The target was a DUF7448 domain-containing protein.

Target sequence: MPYENQRELPVLIGQVLAEVTATGDRIDFKTTDGKQYCMLHNQDCCESVSIESIVGDLNDLIGEPILVAEEVSSEGEPPPASEGSEWGGPESFTWTFYKLATRKGYVDIRWYGSSNGYYSESVDFYEILPEA

Starting nanobody sequence: EVQLVESGGGVVQPGGSLRLSCAASGSILSALAMAWYRQAPGKQRELVALIASTGITKSADSVKGRFTISRVNAKDTVYLQMNSLRPEDTALYYCYMLYLVHDRLEDYWGQGTLVTVSS

Folding the sequences together gives this model.
């Protein structure tokens, strides 16, 4: 996905979703006025980033205006290398939570990322622009 | 329990302005979202404007550029500034607040304040 198509999750606020589809480690959003967005991790190399869980019912995001759309991440530094470190570099862990709500319900999409500390563990959110 | 009280409605000529206010009482928690809805006779209730907990605002296309939602920081008060009013803005306007309490959504509605735009 092109970098210029990246969006911040709050762009969803006030929009009405027609479809929300989770497929593997990707979530697709389609609005009632035909806009499309996706949430995924663009693999760099050797990191592991995946959807750990989805709390709530994605169908509750459909048919009503989005009132809450927040991204919260918790990036940890690895434990000190003094214990459990066998082969050097720090291990890195990141939780990213996407919090979404309509009047119908609250959904928390929870991503977990890990690496040796040198690769992105982030989740990206893109607008999928129509056509070529 | 949270209770919402709207004020500021009334009768105004086309092109006029009104400012609606809504105060929440009994709340210990900050709202996840605050909004104004409206319902005209014979129509479904529709979202007019919302303000997220982050301060981001959105307005319906029908009022974009004319209505502005705002809140007072650190207070349970939300405003709707309505400018360039049109007869089609005539409706009962409701304050709405959404809370997350013990992992459960709780929403609250005001009783409504009537706005009439007539020539």
């Amino acid at each position: 996905m092109p970098y210029e198509n990246q969006r911040e999750l709050p762009v969803l606020i006030g929009q009405v979703l027609a479809e929300v589809t989770a497929t593997g480690d990707r979530i697709d959003f389609k609005t009632t006025d035909g806009k499309q967005y996706c949430m995924l991790h663009n693999q760099d190399c050797c990191e592991s980033v995946s959807i750990e869980s989805i709390v709530g019912d994605l169908n509750d995001l459909i048919g009503e205006p989005i009132l809450v759309a927040e991204e919260v991440s918790s990036e940890g530094e690895p434990p000190p290398a003094s214990e459990g470190s066998e082969w050097g570099g720090p291990e890195s862990f990141t939780w990213t939570f996407y919090k979404l709500a309509t009047r119908k319900g609250y959904v928390d999409i929870r991503w977990y990322g890990s690496s040796n500390g040198y690769y992105s563990e982030s989740v990206d959110f893109y607008e999928i622009l129509p056509e070529a | 329990e949270v209770q919402l009280v709207e004020s500021g409605g009334g009768v105004v000529q086309p092109g006029g302005s009104l400012r609606l206010s809504c105060a929440a009482s009994g709340s210990i928690l900050s709202a996840l979202a605050m909004a104004w809805y409206r319902q005209a006779p014979g129509k479904q209730r529709e979202l007019v404007a919302l303000i997220a907990s982050t301060g981001i605002t959105k307005s319906a296309d029908s009022v974009k550029g004319r209505f502005t939602i705002s809140r007072v920081n650190a207070k349970d008060t939300v405003y709707l500034q309505m400018n360039s009013l049109r007869p089609e803005d005539t409706a009962l306007y409701y304050c709405y607040m959404l809370y997350l309490v013990h992992d459960r959504l709780e929403d609250y509605w005001g009783q409504g304040t009537l706005v009439t735009v007539s020539s």

Nothing here was measured in an assay; all structures and effects on binding were a model's predictions.

## A33->F in CDR1

We begin with A33->F in the binder's CDR1, counting residues sequentially along each chain rather than by an antibody scheme. This replacement was predicted to diminish binding severely. The alanine's methyl group had rested against target L67, and with phenylalanine there the nanobody could not be placed reliably. Most likely the ring needed more room than that contact allowed. The starting design remained the parent sequence, the best so far and the base for the next variant.

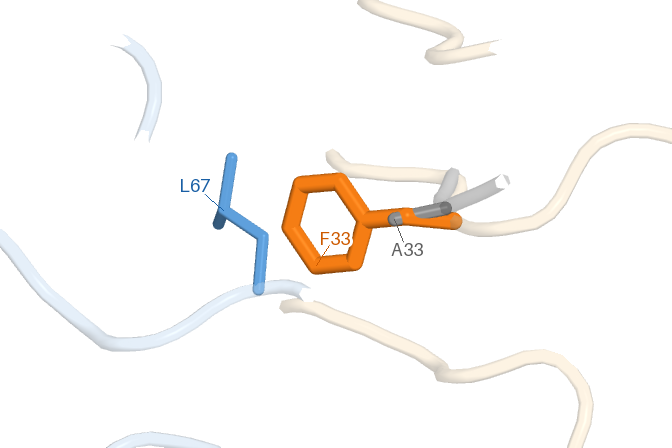
Binder A33->F beside target L67, with the old side chain in gray, the new one in orange and the target in blue. These views use one predicted model apiece and draw its polar contacts as dashes; the description keeps to bonds found in a majority of the models.

## A52->M in CDR2

Moving to CDR2, A52->M was superior by the score. The alanine had only grazed target I13 and L67, whereas methionine lay against I13, V68 and A69. Elsewhere, binder L50 picked up target L67 and binder D107 formed a salt bridge with target R103, while binder S53 lost its hydrogen bond to target E70. The long, flexible side chain probably filled a nonpolar space that alanine had left open. M52 became part of the parent sequence.

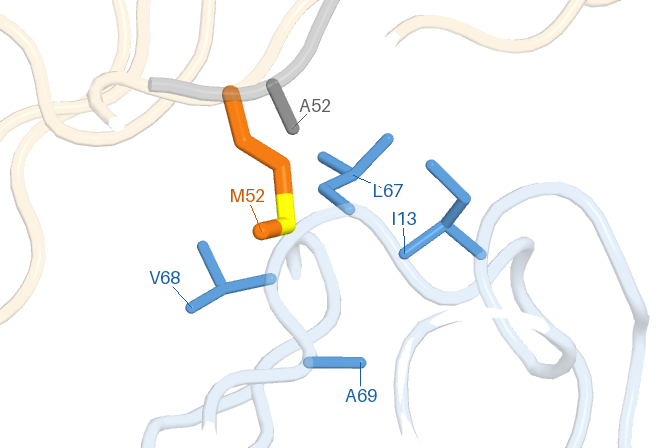
Binder A52->M with target I13, L67, V68 and A69.

## A33->V in CDR1

Back in CDR1, A33->V was expected to reduce affinity sharply. Where alanine had fitted against target L67, valine left no trustworthy model of the complex. Notice that valine adds only two methyl groups, though both sit close to the backbone. Together with the phenylalanine result, this suggested a very tight space, and alanine stayed.

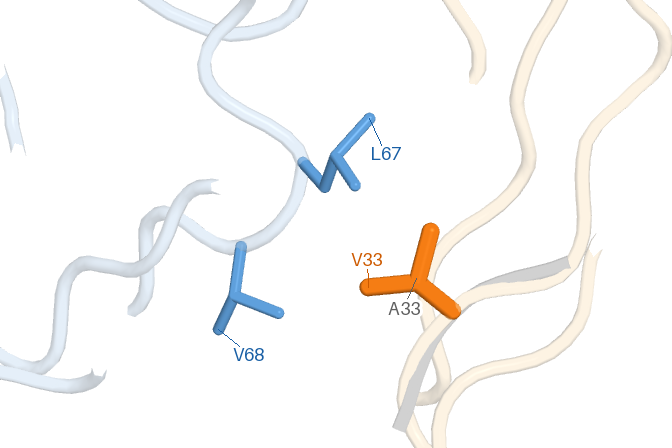
Binder A33->V, laid onto the parent's pose, near target L67 and V68.

## L98->A in CDR3

The CDR3 replacement L98->A was far inferior to the parent sequence by the score. Leucine had pressed against target L67, which alanine hardly reached. Although binder M52 gained contact with L67, binder A33 and L50 both lost it, and binder L32 came away from target Y106. The leucine thus seemed to support a whole hydrophobic cluster, and it was kept.

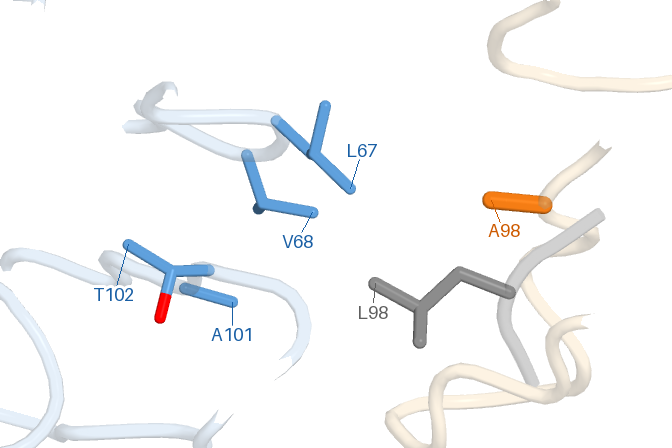
Binder L98->A with target L67, V68, A101 and T102.

## M52->F in CDR2

With M52->F, the prediction was for greatly diminished binding. Methionine had stretched across target I13, V68 and A69, but the phenylalanine variant had no dependable bound arrangement. Both side chains are hydrophobic, so shape was the likelier explanation: a methionine can bend along a surface where a rigid ring cannot. The parent sequence retained M52.

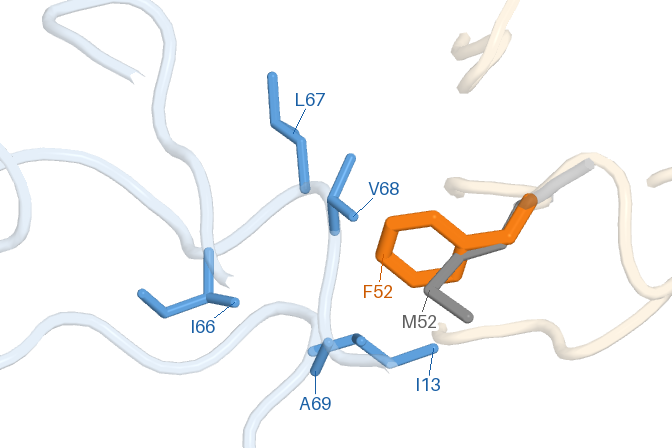
Binder M52->F, superimposed on the parent's pose, with target I13, I66, L67, V68 and A69.

## L98->E in CDR3

Next came L98->E, which was expected to reduce affinity by a wide margin. The nonpolar contact between the binder's leucine and target L67 gave way to a complex too uncertain to interpret. Burying a carboxylate means stripping away its water, and a leucine on the other side offers no polar partner in return. That cost plausibly explained the result, and the variant was set aside.

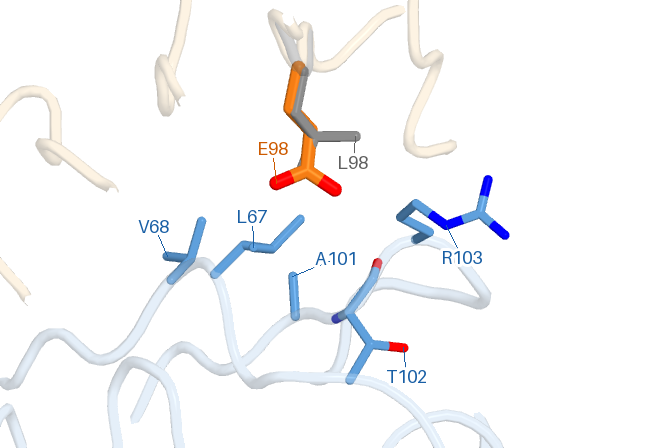
Binder L98->E, overlaid on the parent's pose, among target L67, V68, A101, T102 and R103.

## Y96->D in CDR3

Two residues earlier in the binder, Y96->D was predicted to diminish binding substantially. Tyrosine had leaned on target L67 and R103, and aspartate only brushed them. You might have thought an acid would pair with that arginine, but no salt bridge appeared. Instead, binder R45 ended up near target R103, bringing positive charges together. Lost ring packing, perhaps compounded by this repulsion, was the likely cause. Y96 stayed.

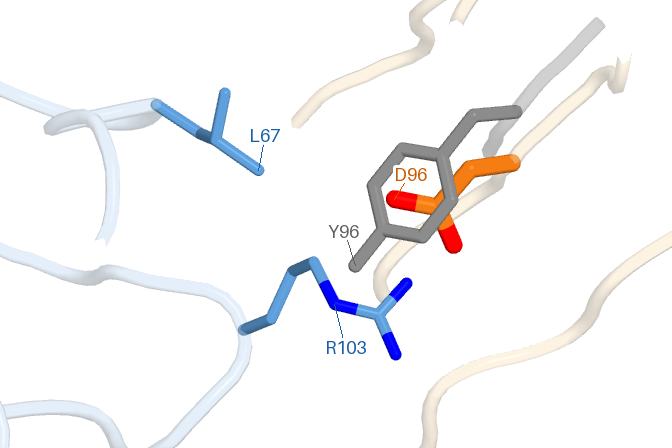
Binder Y96->D beside target L67 and R103.

## L105->V in CDR3

The conservative replacement L105->V was inferior by the score. Valine still met target G105 and Y106, just as leucine had, so we have to look further afield. Binder L47 lost its contact with target P65, and binder Y96 and W109 both lost theirs with target R103. Perhaps the shorter side chain kept its partners only by shifting how the nanobody sat. The parent sequence kept its leucine.

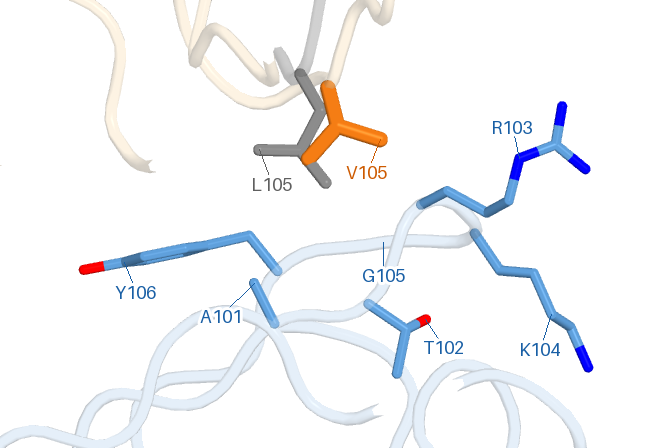
Binder L105->V alongside the target segment from A101 to Y106.

## L100->S in CDR3

In the same loop, L100->S was expected to reduce affinity. Leucine had lain against target Y106, while serine made no lasting contact with the target. Binder L32 also parted from target V68. A small hydroxyl side chain was presumably a poor substitute for the nonpolar surface that had covered the tyrosine, and this replacement was not carried forward.

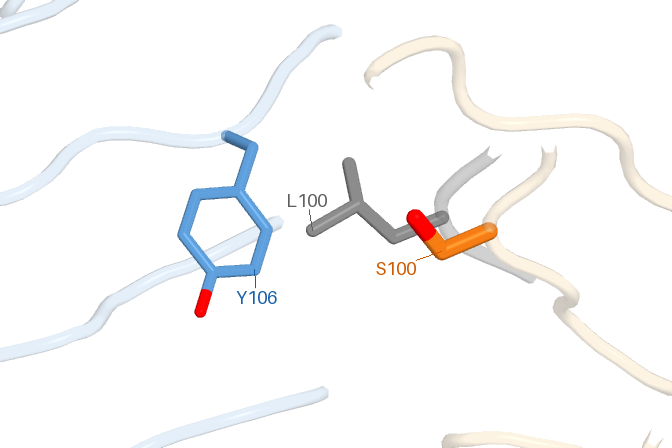
Binder L100->S next to target Y106.

## L50->S in CDR2

By the score, the variant carrying L50->S was far inferior. The binder's leucine had spanned target I13 and L67, linking a loop residue to a strand residue. With serine, no convincing placement of the nanobody emerged. We can infer that this hydrophobic patch needed a sizeable nonpolar partner, although the replacement changed size and polarity at once. L50 was retained.

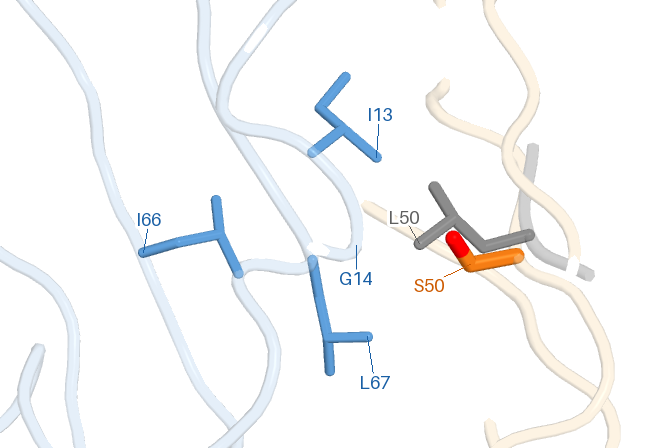
Binder L50->S with target I13, G14, I66 and L67.

## K58->N in CDR2

Further along CDR2, K58->N was predicted to boost binding. Lysine had sat against target I13, and asparagine did the same, with nothing gained or lost elsewhere. The contacts therefore did not explain the improvement. A shorter, neutral side chain may have been easier to accommodate beside isoleucine, but that is conjecture. The parent sequence now carried both M52 and N58.

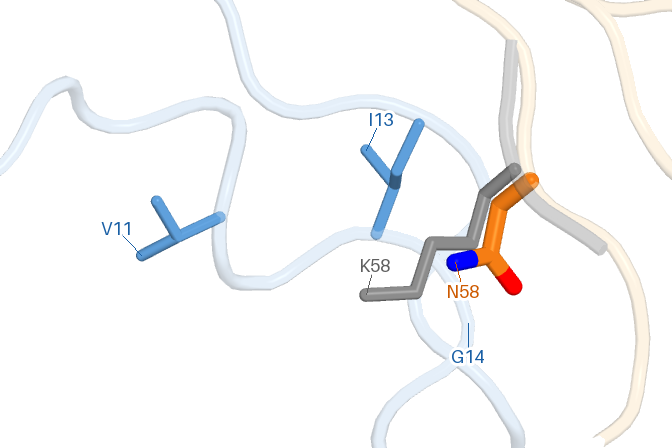
Binder K58->N near target V11, I13 and G14.

## T54->Y in CDR2

Against this new parent sequence, T54->Y was inferior by the score. Both threonine and tyrosine contacted target E70, and the variant even added a hydrogen bond from binder N58 to the backbone of target I13. Those contacts gave no clear reason for the decline. Possibly the bulky ring sat less comfortably beside the glutamate. Threonine stayed in place.

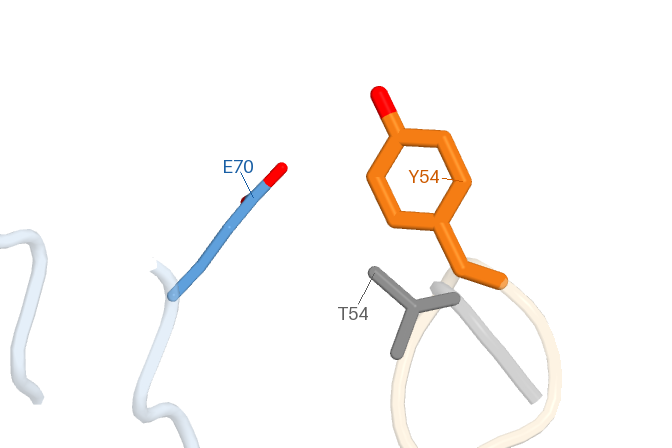
Binder T54->Y beside target E70.

## L98->Y in CDR3

For L98->Y, a large reduction in affinity was expected. Tyrosine kept leucine's contact with target L67, reached V68 and A101 as well, and hydrogen-bonded to the backbone of T102. But look at the rest of the binder: L32 lost target V68, L47 lost target L67, and T54 lost target E70. The larger residue apparently made its own contacts at the expense of the wider fit. The parent sequence was unchanged.

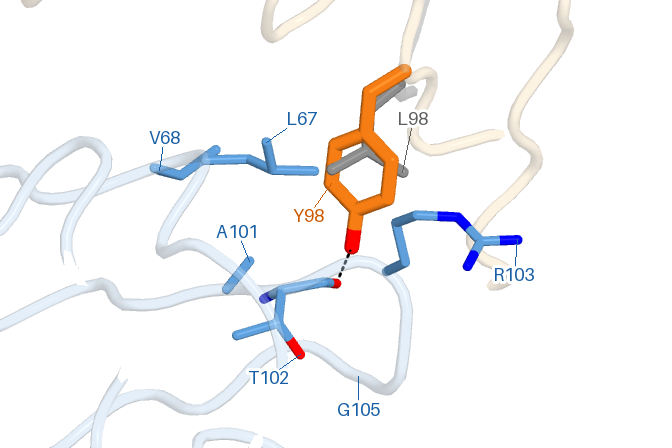
Binder L98->Y among target L67, V68, A101, T102, R103 and G105.

## Y96->W in CDR3

Exchanging one aromatic residue for another, Y96->W was predicted to diminish binding drastically. The binder's tyrosine had fitted against target L67 and R103, yet with tryptophan the model could not settle on a credible complex. Since aspartate had also fared badly, the site seemed to call for something near tyrosine's size and shape, with aromatic character alone being insufficient. Tyrosine was kept.

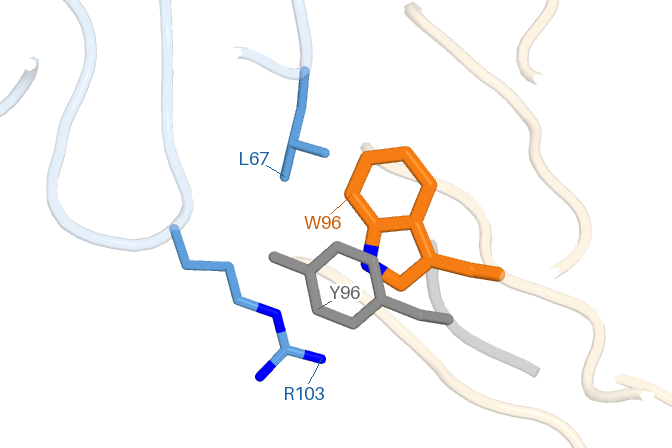
Binder Y96->W with target L67 and R103.

## Y96->R in CDR3

At the same position, Y96->R came out far inferior by the score. No reliable binding geometry replaced the one in which tyrosine had met target L67 and R103. Arginine would have removed the ring and put a positive charge near the target's own arginine, and either could have contributed. With both charges disfavored here, lost tyrosine packing was the simplest shared explanation. The variant was dropped.

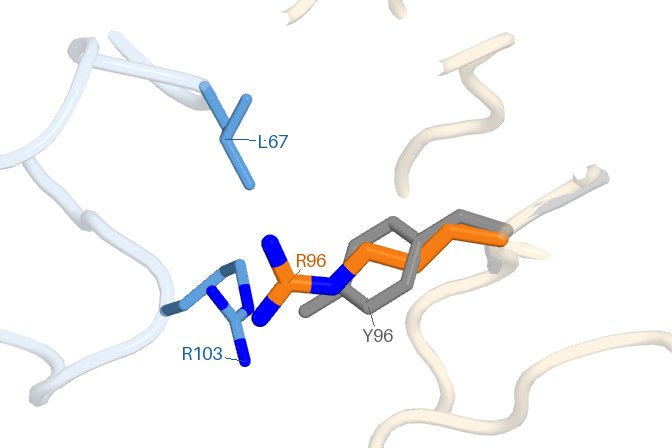
Binder Y96->R, placed on the parent's pose, beside target L67 and R103.

## L98->Q in CDR3

The replacement L98->Q was expected to reduce affinity steeply. Leucine had nestled against target L67, whereas glutamine left the binding mode unresolved. Glutamine is neutral, so the trouble with glutamate had probably gone beyond charge. Taken with alanine and tyrosine, these results pointed to a need for a nonpolar side chain of about leucine's size. L98 remained.

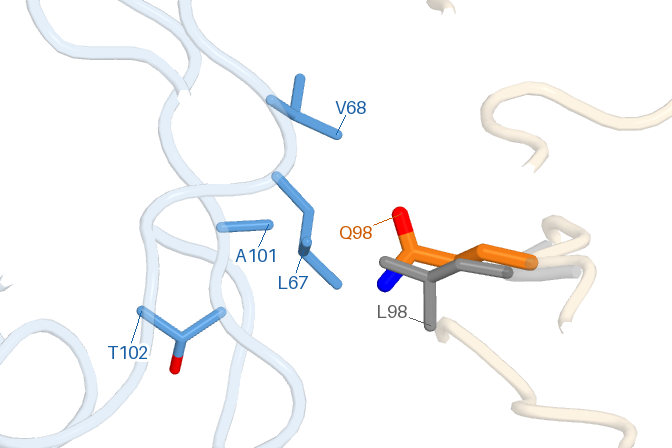
Binder L98->Q, laid over the parent's pose, with target L67, V68, A101 and T102.

## What the predictions favored

The best design overall carried A52->M and K58->N. It was far superior to the starting nanobody by the score, and its interface was modelled with confidence.

Final sequence: EVQLVESGGGVVQPGGSLRLSCAASGSILSALAMAWYRQAPGKQRELVALIMSTGITNSADSVKGRFTISRVNAKDTVYLQMNSLRPEDTALYYCYMLYLVHDRLEDYWGQGTLVTVSS

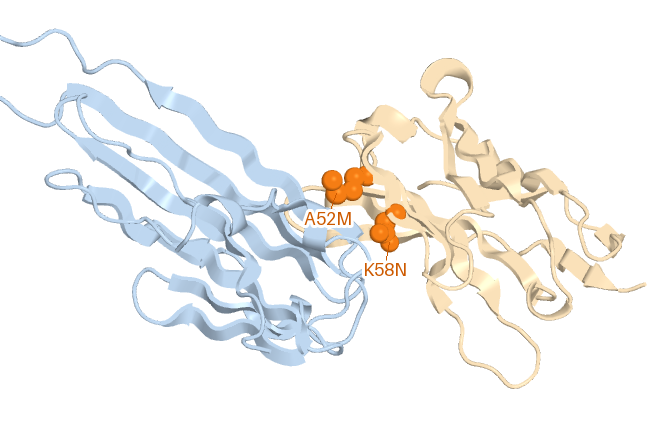
The whole final complex, with the target in pale blue, the binder in pale orange and the changed side chains, M52 and N58, as orange spheres.

So what did this target want from a binder? The predictions favored a closely fitted, mostly nonpolar surface around target L67, supplied by binder A33, L47, L50, Y96 and L98. Among the residues tried, they preferred tiny alanine at 33, leucine at 50 and 98, and tyrosine at 96, which joined binder W109 against target R103. Beside this core, they favored flexible methionine at 52, reaching target I13, V68 and A69, and leucines at 100 and 105 against target Y106. Asparagine was preferred to lysine at 58, and threonine to tyrosine at 54. Binder L32, L47, I56 and W109 made contacts but were never varied, so their preferences remained open.

The predictions argued against adding bulk at 33, putting larger rings at 52, 54, 96 or 98, shortening the leucines at 50, 98, 100 and 105, and introducing charge at 96 or polarity at 98. They favored filling spare room with a side chain that could adapt to it, while leaving the packing around target L67 intact.